Scientist: A glutamine on a helix, with acidic and hydrophobic residues nearby, marks this site on a CRISPR-associated protein from the Bacteroidota/Chlorobiota group. The binder is a nanobody, numbered sequentially rather than by an antibody scheme.

The target sequence is: MLLNFSNHPSASWPENQIKIAQQWGVIQDLPFPPIDPTADEQEIDMLAQQYLSQILEINPNAVHVMGELTFSFKLIELLKSHGVTCIASTTSRNTQEMSDGTKVSKFEFVQFRSY

The starting nanobody is: QVQLQESGGGLVQAGGSLRLSCAASGRSIRYANVGWYRQAPGKEREFVATILVIHGPHYADSVKGRFTISRDNAKNTVYLQMNSLKPEDTAVYYCAASTVFIFGRGAMDEEKYDYWGQGTQVTVSS

Backbone model:
Amino acid sequence: MLLNFSNHPSASWPENQIKIAQQWGVIQDLPFPPIDPTADEQEIDMLAQQYLSQILEINPNAVHVMGELTFSFKLIELLKSHGVTCIASTTSRNTQEMSDGTKVSKFEFVQFRSY
Amino acid sequence: QVQLQESGGGLVQAGGSLRLSCAASGRSIRYANVGWYRQAPGKEREFVATILVIHGPHYADSVKGRFTISRDNAKNTVYLQMNSLKPEDTAVYYCAASTVFIFGRGAMDEEKYDYWGQGTQVTVSS
């Protein structure tokens, strides 16, 4: 099972991303928490320990982590020290001009990359 | 270490309201699980409500719809708003905190909570 720890629900992923993600099994979503900008490092450490415990209990094959950097970094270090594979999505930016002259940028999935 | 101090208890008539406060000192409880337990004379201590870090708040069936737990991180305080009070709500109310992961029914497990206040008496008269 792949645990999607981000605020991009897997139901919204393009078909090619879902197909590649299924190499880790079924995809399960875990919403990424809001990180209070006034929280200090001790508070972030405590939050990271709680999410580590939850994720270890779920026991996924890999965790897709995308969110606030300082909390994510601490959590990823903890997960890796417990042998959990951590990955992120990479995207490319593609700009299209619409028939009415407006320009739209789309972000397209390219691959998963390990932390 | 966290020290917890309850306040807001007292005597109230049935149908009335009280707001309990659990003020923490020594350490932030922003990312702590915080709950309320109560103990009536001659009874075992029972779960009332908890506000969890990772999941939403949970309530005992006996208080659901009447009690609301909330958090004010700026004051390092958790509140229990108690409405429509009944004589059977008479008890000593304890605030408890935990930094370990708690999910669902685990909120009812007293062993998950490492820090406890001294308690505040709530008395509901008929």

Colleague: Every structure and binding change here is a computational prediction, not an observation. Each step makes one substitution in the template, meaning the best nanobody so far.

Scientist: Is Arg30Ser, in CDR1, better, worse or a tie?

Colleague: Far worse, by prediction. Arg30 forms salt bridges with the target's Asp36 and Glu43, hydrogen-bonds to Thr38 and rests against Ala39. Serine probably lacks the reach and charge for this, and the variant has no reliable placement.

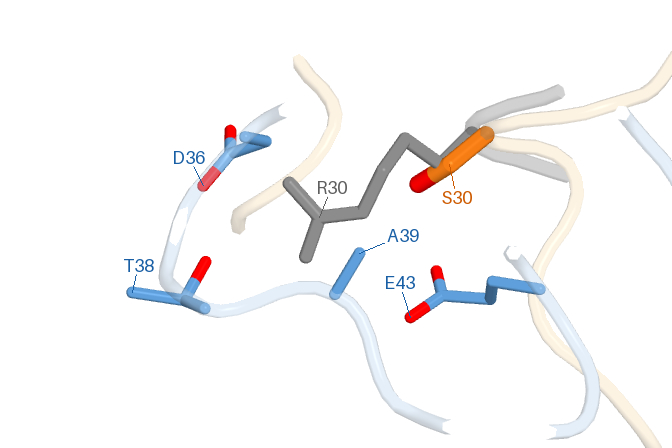
Arg30Ser is overlaid on the template's pose, old side chain gray and new orange, with target Asp36, Thr38, Ala39 and Glu43 in blue. Each close-up shows one of several predicted models, with close polar atoms joined by dashes; only those that persist from model to model count as bonds in the text.

Scientist: Should Arg27Leu be avoided?

Colleague: Yes, predicted binding drops sharply. This CDR1 arginine lies against the target's Met46. Leucine would seem a reasonable partner for methionine, yet no convincing complex emerges, and that contact doesn't explain why.

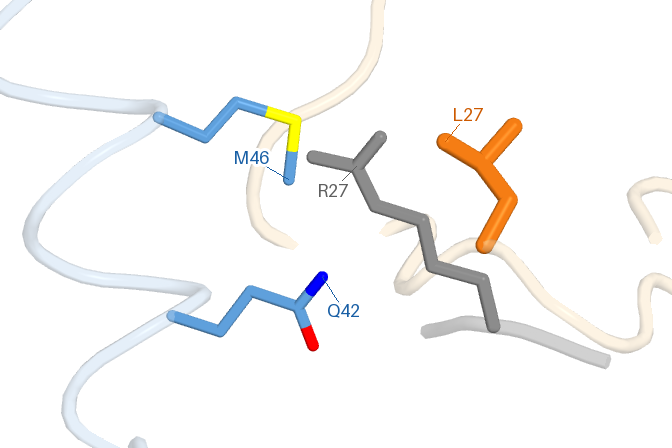
Arg27Leu is overlaid on the template's pose near target Gln42 and Met46.

Scientist: Does Arg30Val raise, lower or preserve binding?

Colleague: It greatly lowers predicted binding, leaving the pose uncertain. Valine is short and nonpolar, so it presumably cannot replace arginine between the target's Asp36 and Glu43.

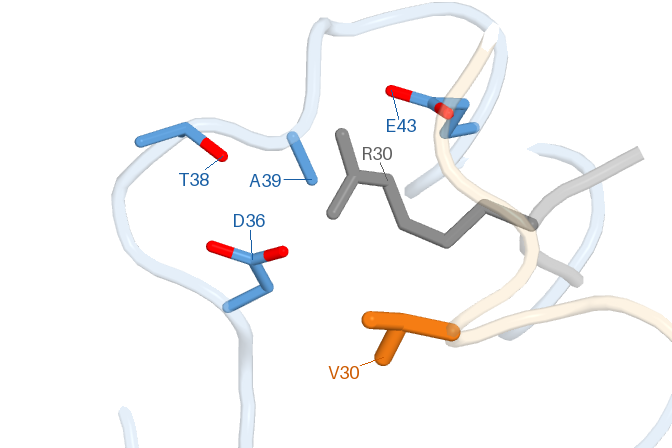
Arg30Val is shown with target Asp36, Thr38, Ala39 and Glu43.

Scientist: How does Tyr31Ile rate, next door in CDR1?

Colleague: Far worse in the model. Tyr31 sits against the target's Glu43 and Leu47 and hydrogen-bonds to the Asp36 backbone, while its own backbone bonds to target Gln50. The variant cannot be placed reliably, plausibly because isoleucine has neither ring nor hydroxyl.

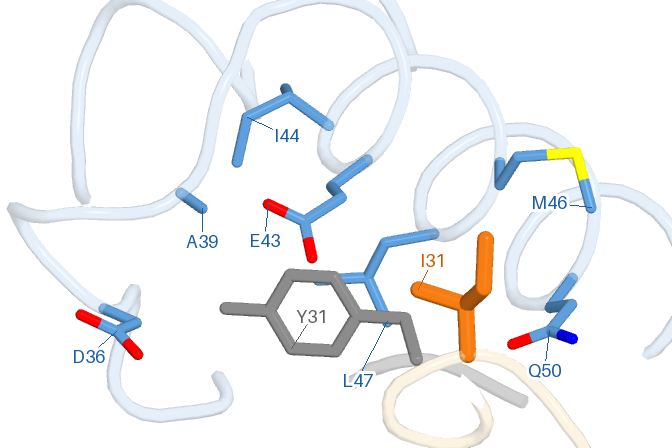
Tyr31Ile is shown with target residues including Asp36, Glu43, Leu47 and Gln50.

Scientist: Is Phe101Tyr, in CDR3, one to avoid?

Colleague: No, it improves predicted binding and joins the template. Either ring lies against the target's Ser53 and Gln54, and the binder's Asn33 now hydrogen-bonds to target Gln50. A hydroxyl may suit this polar surface, though the benefit could be indirect.

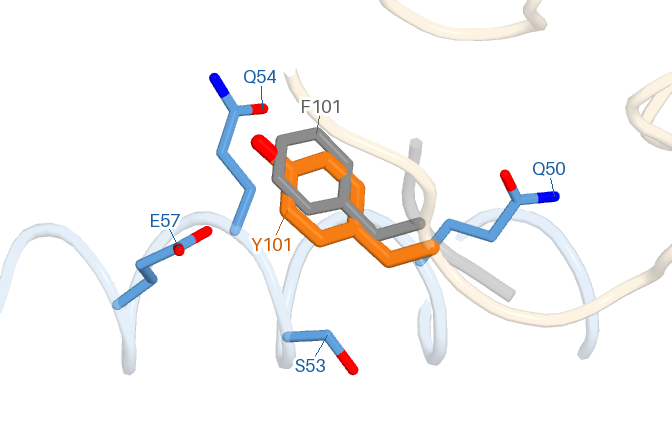
Phe101Tyr is shown with target Gln50, Ser53, Gln54 and Glu57.

Scientist: What does Ile54Tyr do to binding?

Colleague: It is predicted to lower it steeply. Ile54, in CDR2, nestles against the target's Gln50, Tyr51 and Gln54. Tyrosine gives no dependable pose, perhaps because its ring is too large there.

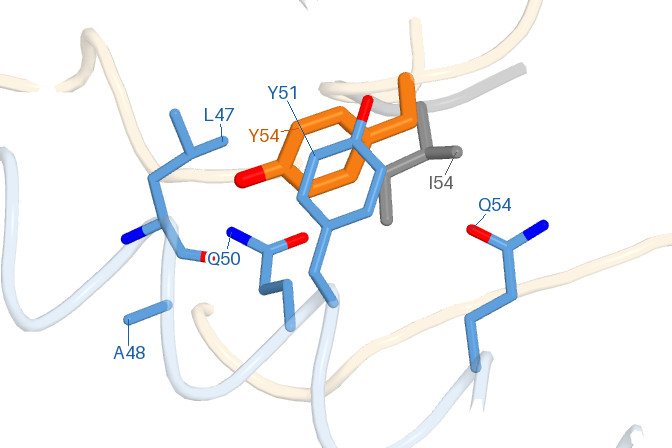
Ile54Tyr is overlaid on the template's pose near target residues including Gln50, Tyr51 and Gln54.

Scientist: Better, worse or a tie for Val100Ser?

Colleague: Better, as computed, so it is carried forward. Both residues only graze the target's Gln50 from CDR3, so the contacts leave the gain unexplained.

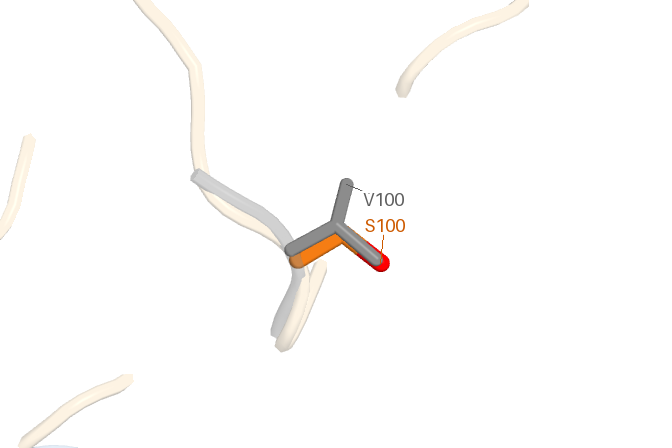
Val100Ser is shown with no target residue close enough to draw.

Scientist: Should a designer steer clear of Ala32Ile?

Colleague: Yes, modelled binding falls a long way. Ala32, in CDR1, just brushes the target's Met46. With isoleucine the placement becomes doubtful, which suggests little room for a bulky, branched side chain.

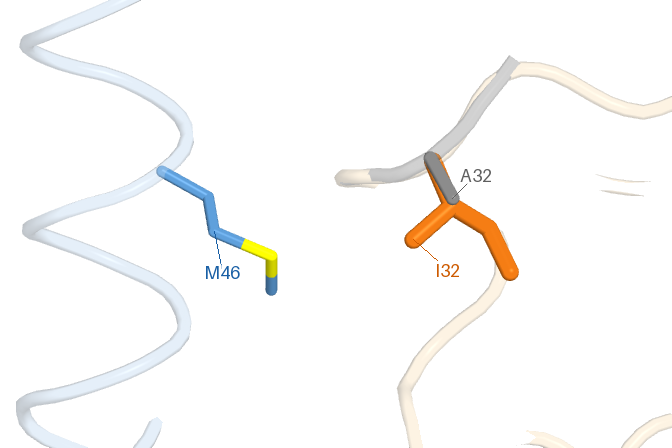
Ala32Ile is shown with target Met46.

Scientist: Does Asn33His strengthen, weaken or maintain binding?

Colleague: It weakens predicted binding severely. Asn33, also in CDR1, has only light contact with the target's Gln50, although it can hydrogen-bond there. Histidine yields no trustworthy complex; its ring may not fit where the smaller amide does.

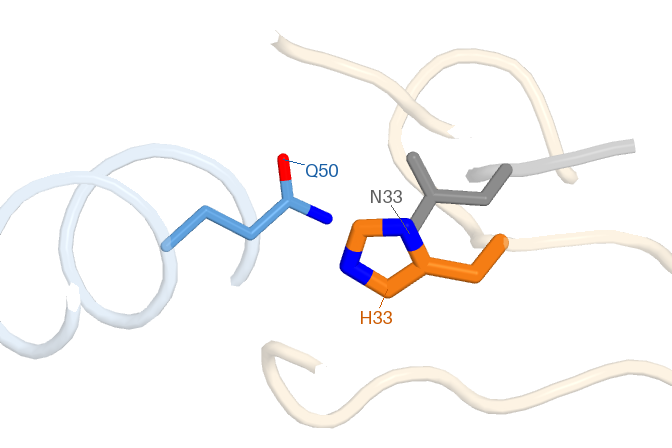
Asn33His is shown with target Gln50.

Scientist: Where does Phe103Pro rank?

Colleague: Far better, by prediction, and it enters the template. Phe103 has no consistent target contact, whereas proline lightly meets the target's Glu57, and the binder's Arg105 gains a salt bridge to that glutamate. Proline restricts the backbone, so it may favor a CDR3 shape suited to the site.

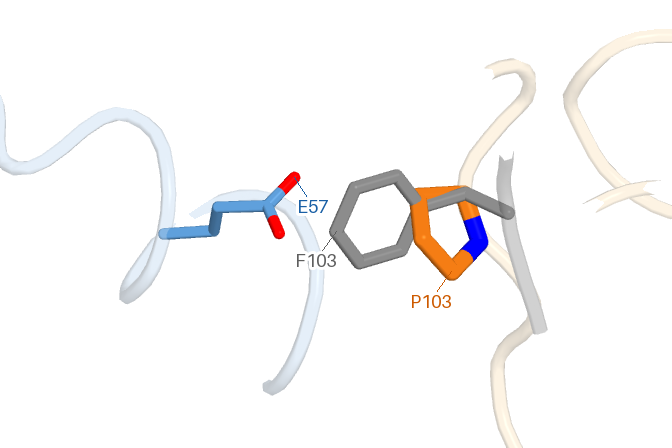
Phe103Pro is shown with target Glu57.

Scientist: On this template, should Arg30Ser be avoided?

Colleague: Yes, expected binding again drops sharply. Serine keeps only a glancing contact with the target's Glu43, losing the salt bridges and the bond to Thr38. The CDR3 changes apparently cannot compensate.

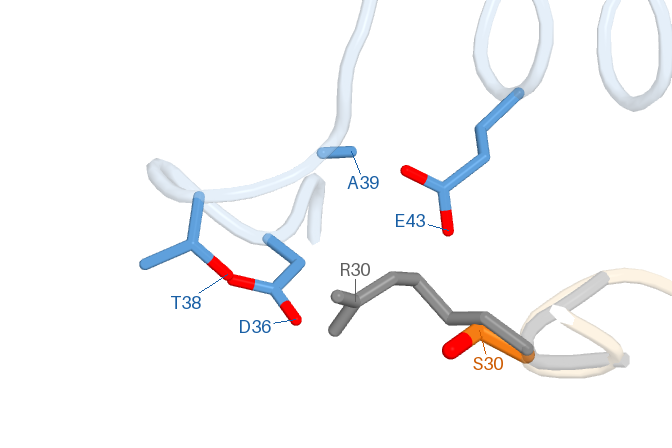
Arg30Ser is shown with target Asp36, Thr38, Ala39 and Glu43.

Scientist: Does Tyr31Lys raise, lower or preserve binding?

Colleague: It lowers it greatly in the model, with no credible pose. Like isoleucine, lysine probably cannot reproduce tyrosine's fit against the target's Glu43 and Leu47 or its bond to the Asp36 backbone. Positive charge near these acids seems insufficient.

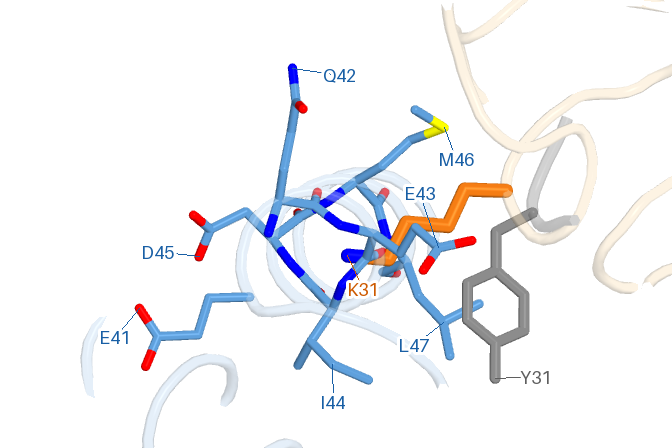
Tyr31Lys is overlaid on the template's pose beside target residues Glu41 through Leu47.

Scientist: How would you tag Ser100Leu?

Colleague: A predicted tie, so serine stays. Leucine skims the target's Gln50 just as serine does. Since such different residues both serve, valine's drawback may be its branching right beside the backbone.

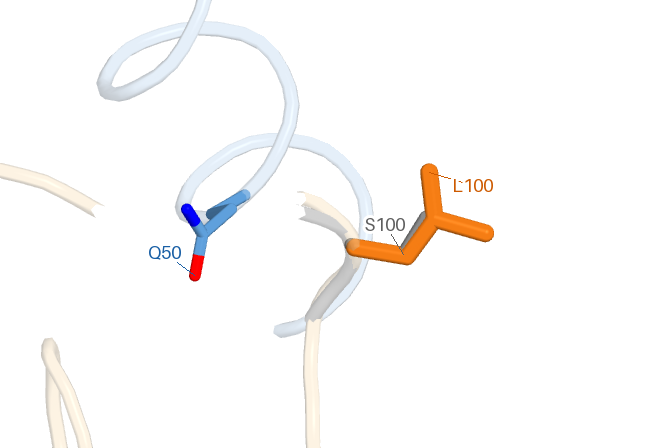
Ser100Leu is shown with target Gln50.

Scientist: Is Arg30Lys one to avoid?

Colleague: Yes, predicted binding drops, though less than with serine or valine. Lysine keeps the salt bridge to the target's Asp36 but loses Glu43, Thr38 and Ala39. Charge seems to do part of the job, while arginine's broad guanidinium group can engage several partners at once.

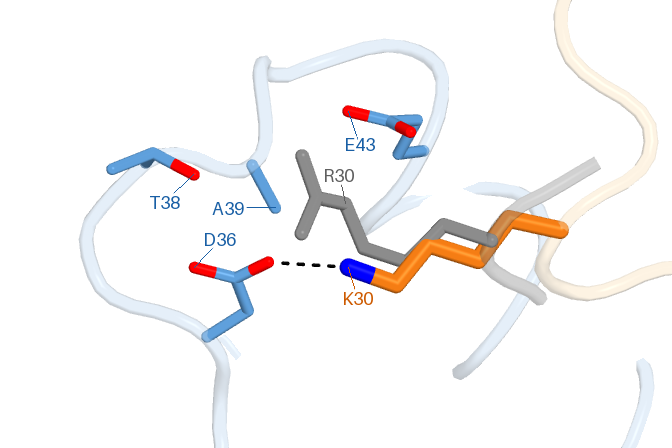
Arg30Lys is shown with target Asp36, Thr38, Ala39 and Glu43.

Scientist: What happens to binding with Thr99Glu, in CDR3?

Colleague: It is predicted to stay about level, and the template keeps threonine. Both residues lean on the target's Met46 and bond to Gln50 through their backbone, which may explain why the side chain can vary.

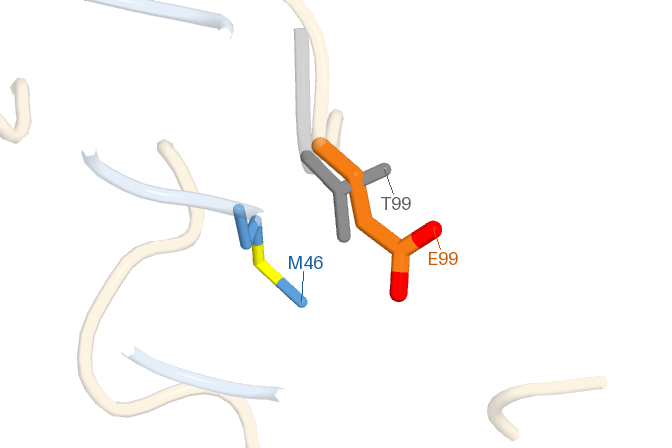
Thr99Glu is shown with target Met46.

Scientist: Is Tyr101Ser better, worse or a tie?

Colleague: Worse, as modelled. In this template, Tyr101 covers the target's Gln50, Ser53 and Gln54 and hydrogen-bonds to Glu57. Serine retains only the Gln50 contact, and the binder's Thr99 loses its backbone bond to that residue. The ring probably both supplies surface and steadies the loop.

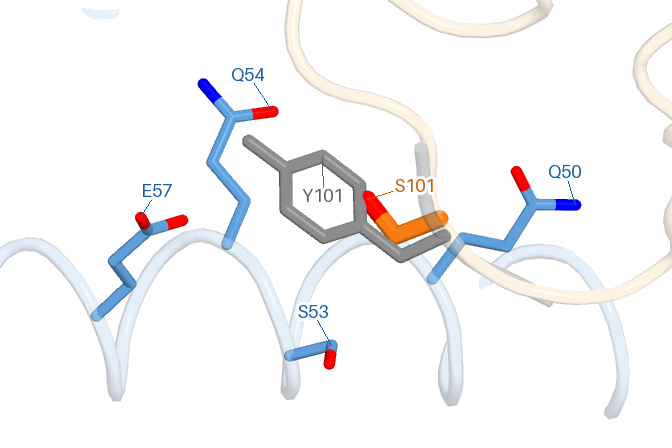
Tyr101Ser is shown with target Gln50, Ser53, Gln54 and Glu57.

Scientist: Should Arg105Glu be avoided?

Colleague: Not necessarily; it is neutral in the prediction, and arginine stays. This CDR3 position loses its salt bridge to the target's Glu57 and makes no lasting contact instead. That bridge is therefore unlikely to account for the gain from Phe103Pro.

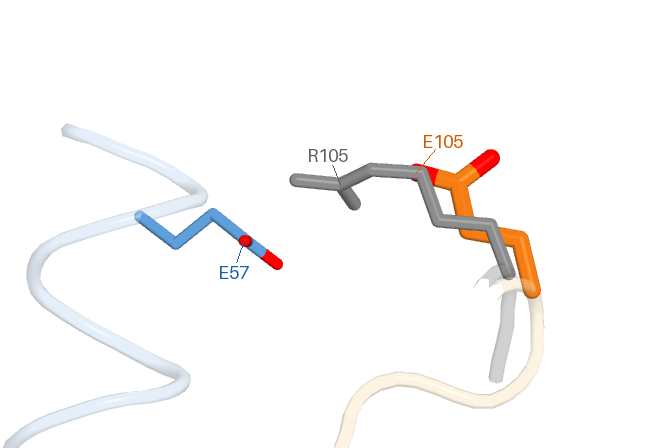
Arg105Glu is shown with target Glu57.

Scientist: Which design comes out best overall?

Colleague: The one carrying Phe101Tyr, Val100Ser and Phe103Pro. It is predicted to bind far better than the start, with moderate confidence in its modelled interface.

Its sequence is: QVQLQESGGGLVQAGGSLRLSCAASGRSIRYANVGWYRQAPGKEREFVATILVIHGPHYADSVKGRFTISRDNAKNTVYLQMNSLKPEDTAVYYCAASTSYIPGRGAMDEEKYDYWGQGTQVTVSS

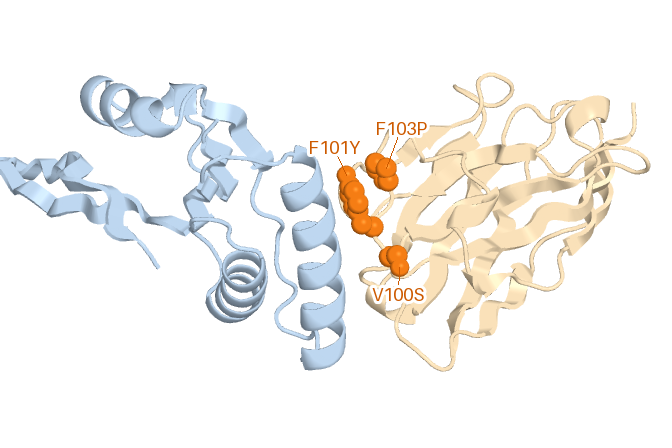
The whole final complex shows the target in pale blue and the binder in pale orange, with side chains that differ from the start as orange spheres.

Scientist: So what does this target want from a binder?

Colleague: The predictions favor arginine at binder position 30, spanning the target's Asp36 and Glu43, and tyrosine at 31 against its Leu47. Around target Gln50, they favor the binder's small polar Asn33, aliphatic Ile54 and aromatic Tyr101. In CDR3 they also prefer proline at 103 and serine or leucine over valine at 100, possibly for loop shape, while 99 and 105 tolerate glutamate. They argue against replacing Arg30 or Tyr31, putting leucine at 27, shrinking 101 to serine, or adding bulk at 32, 33 or 54.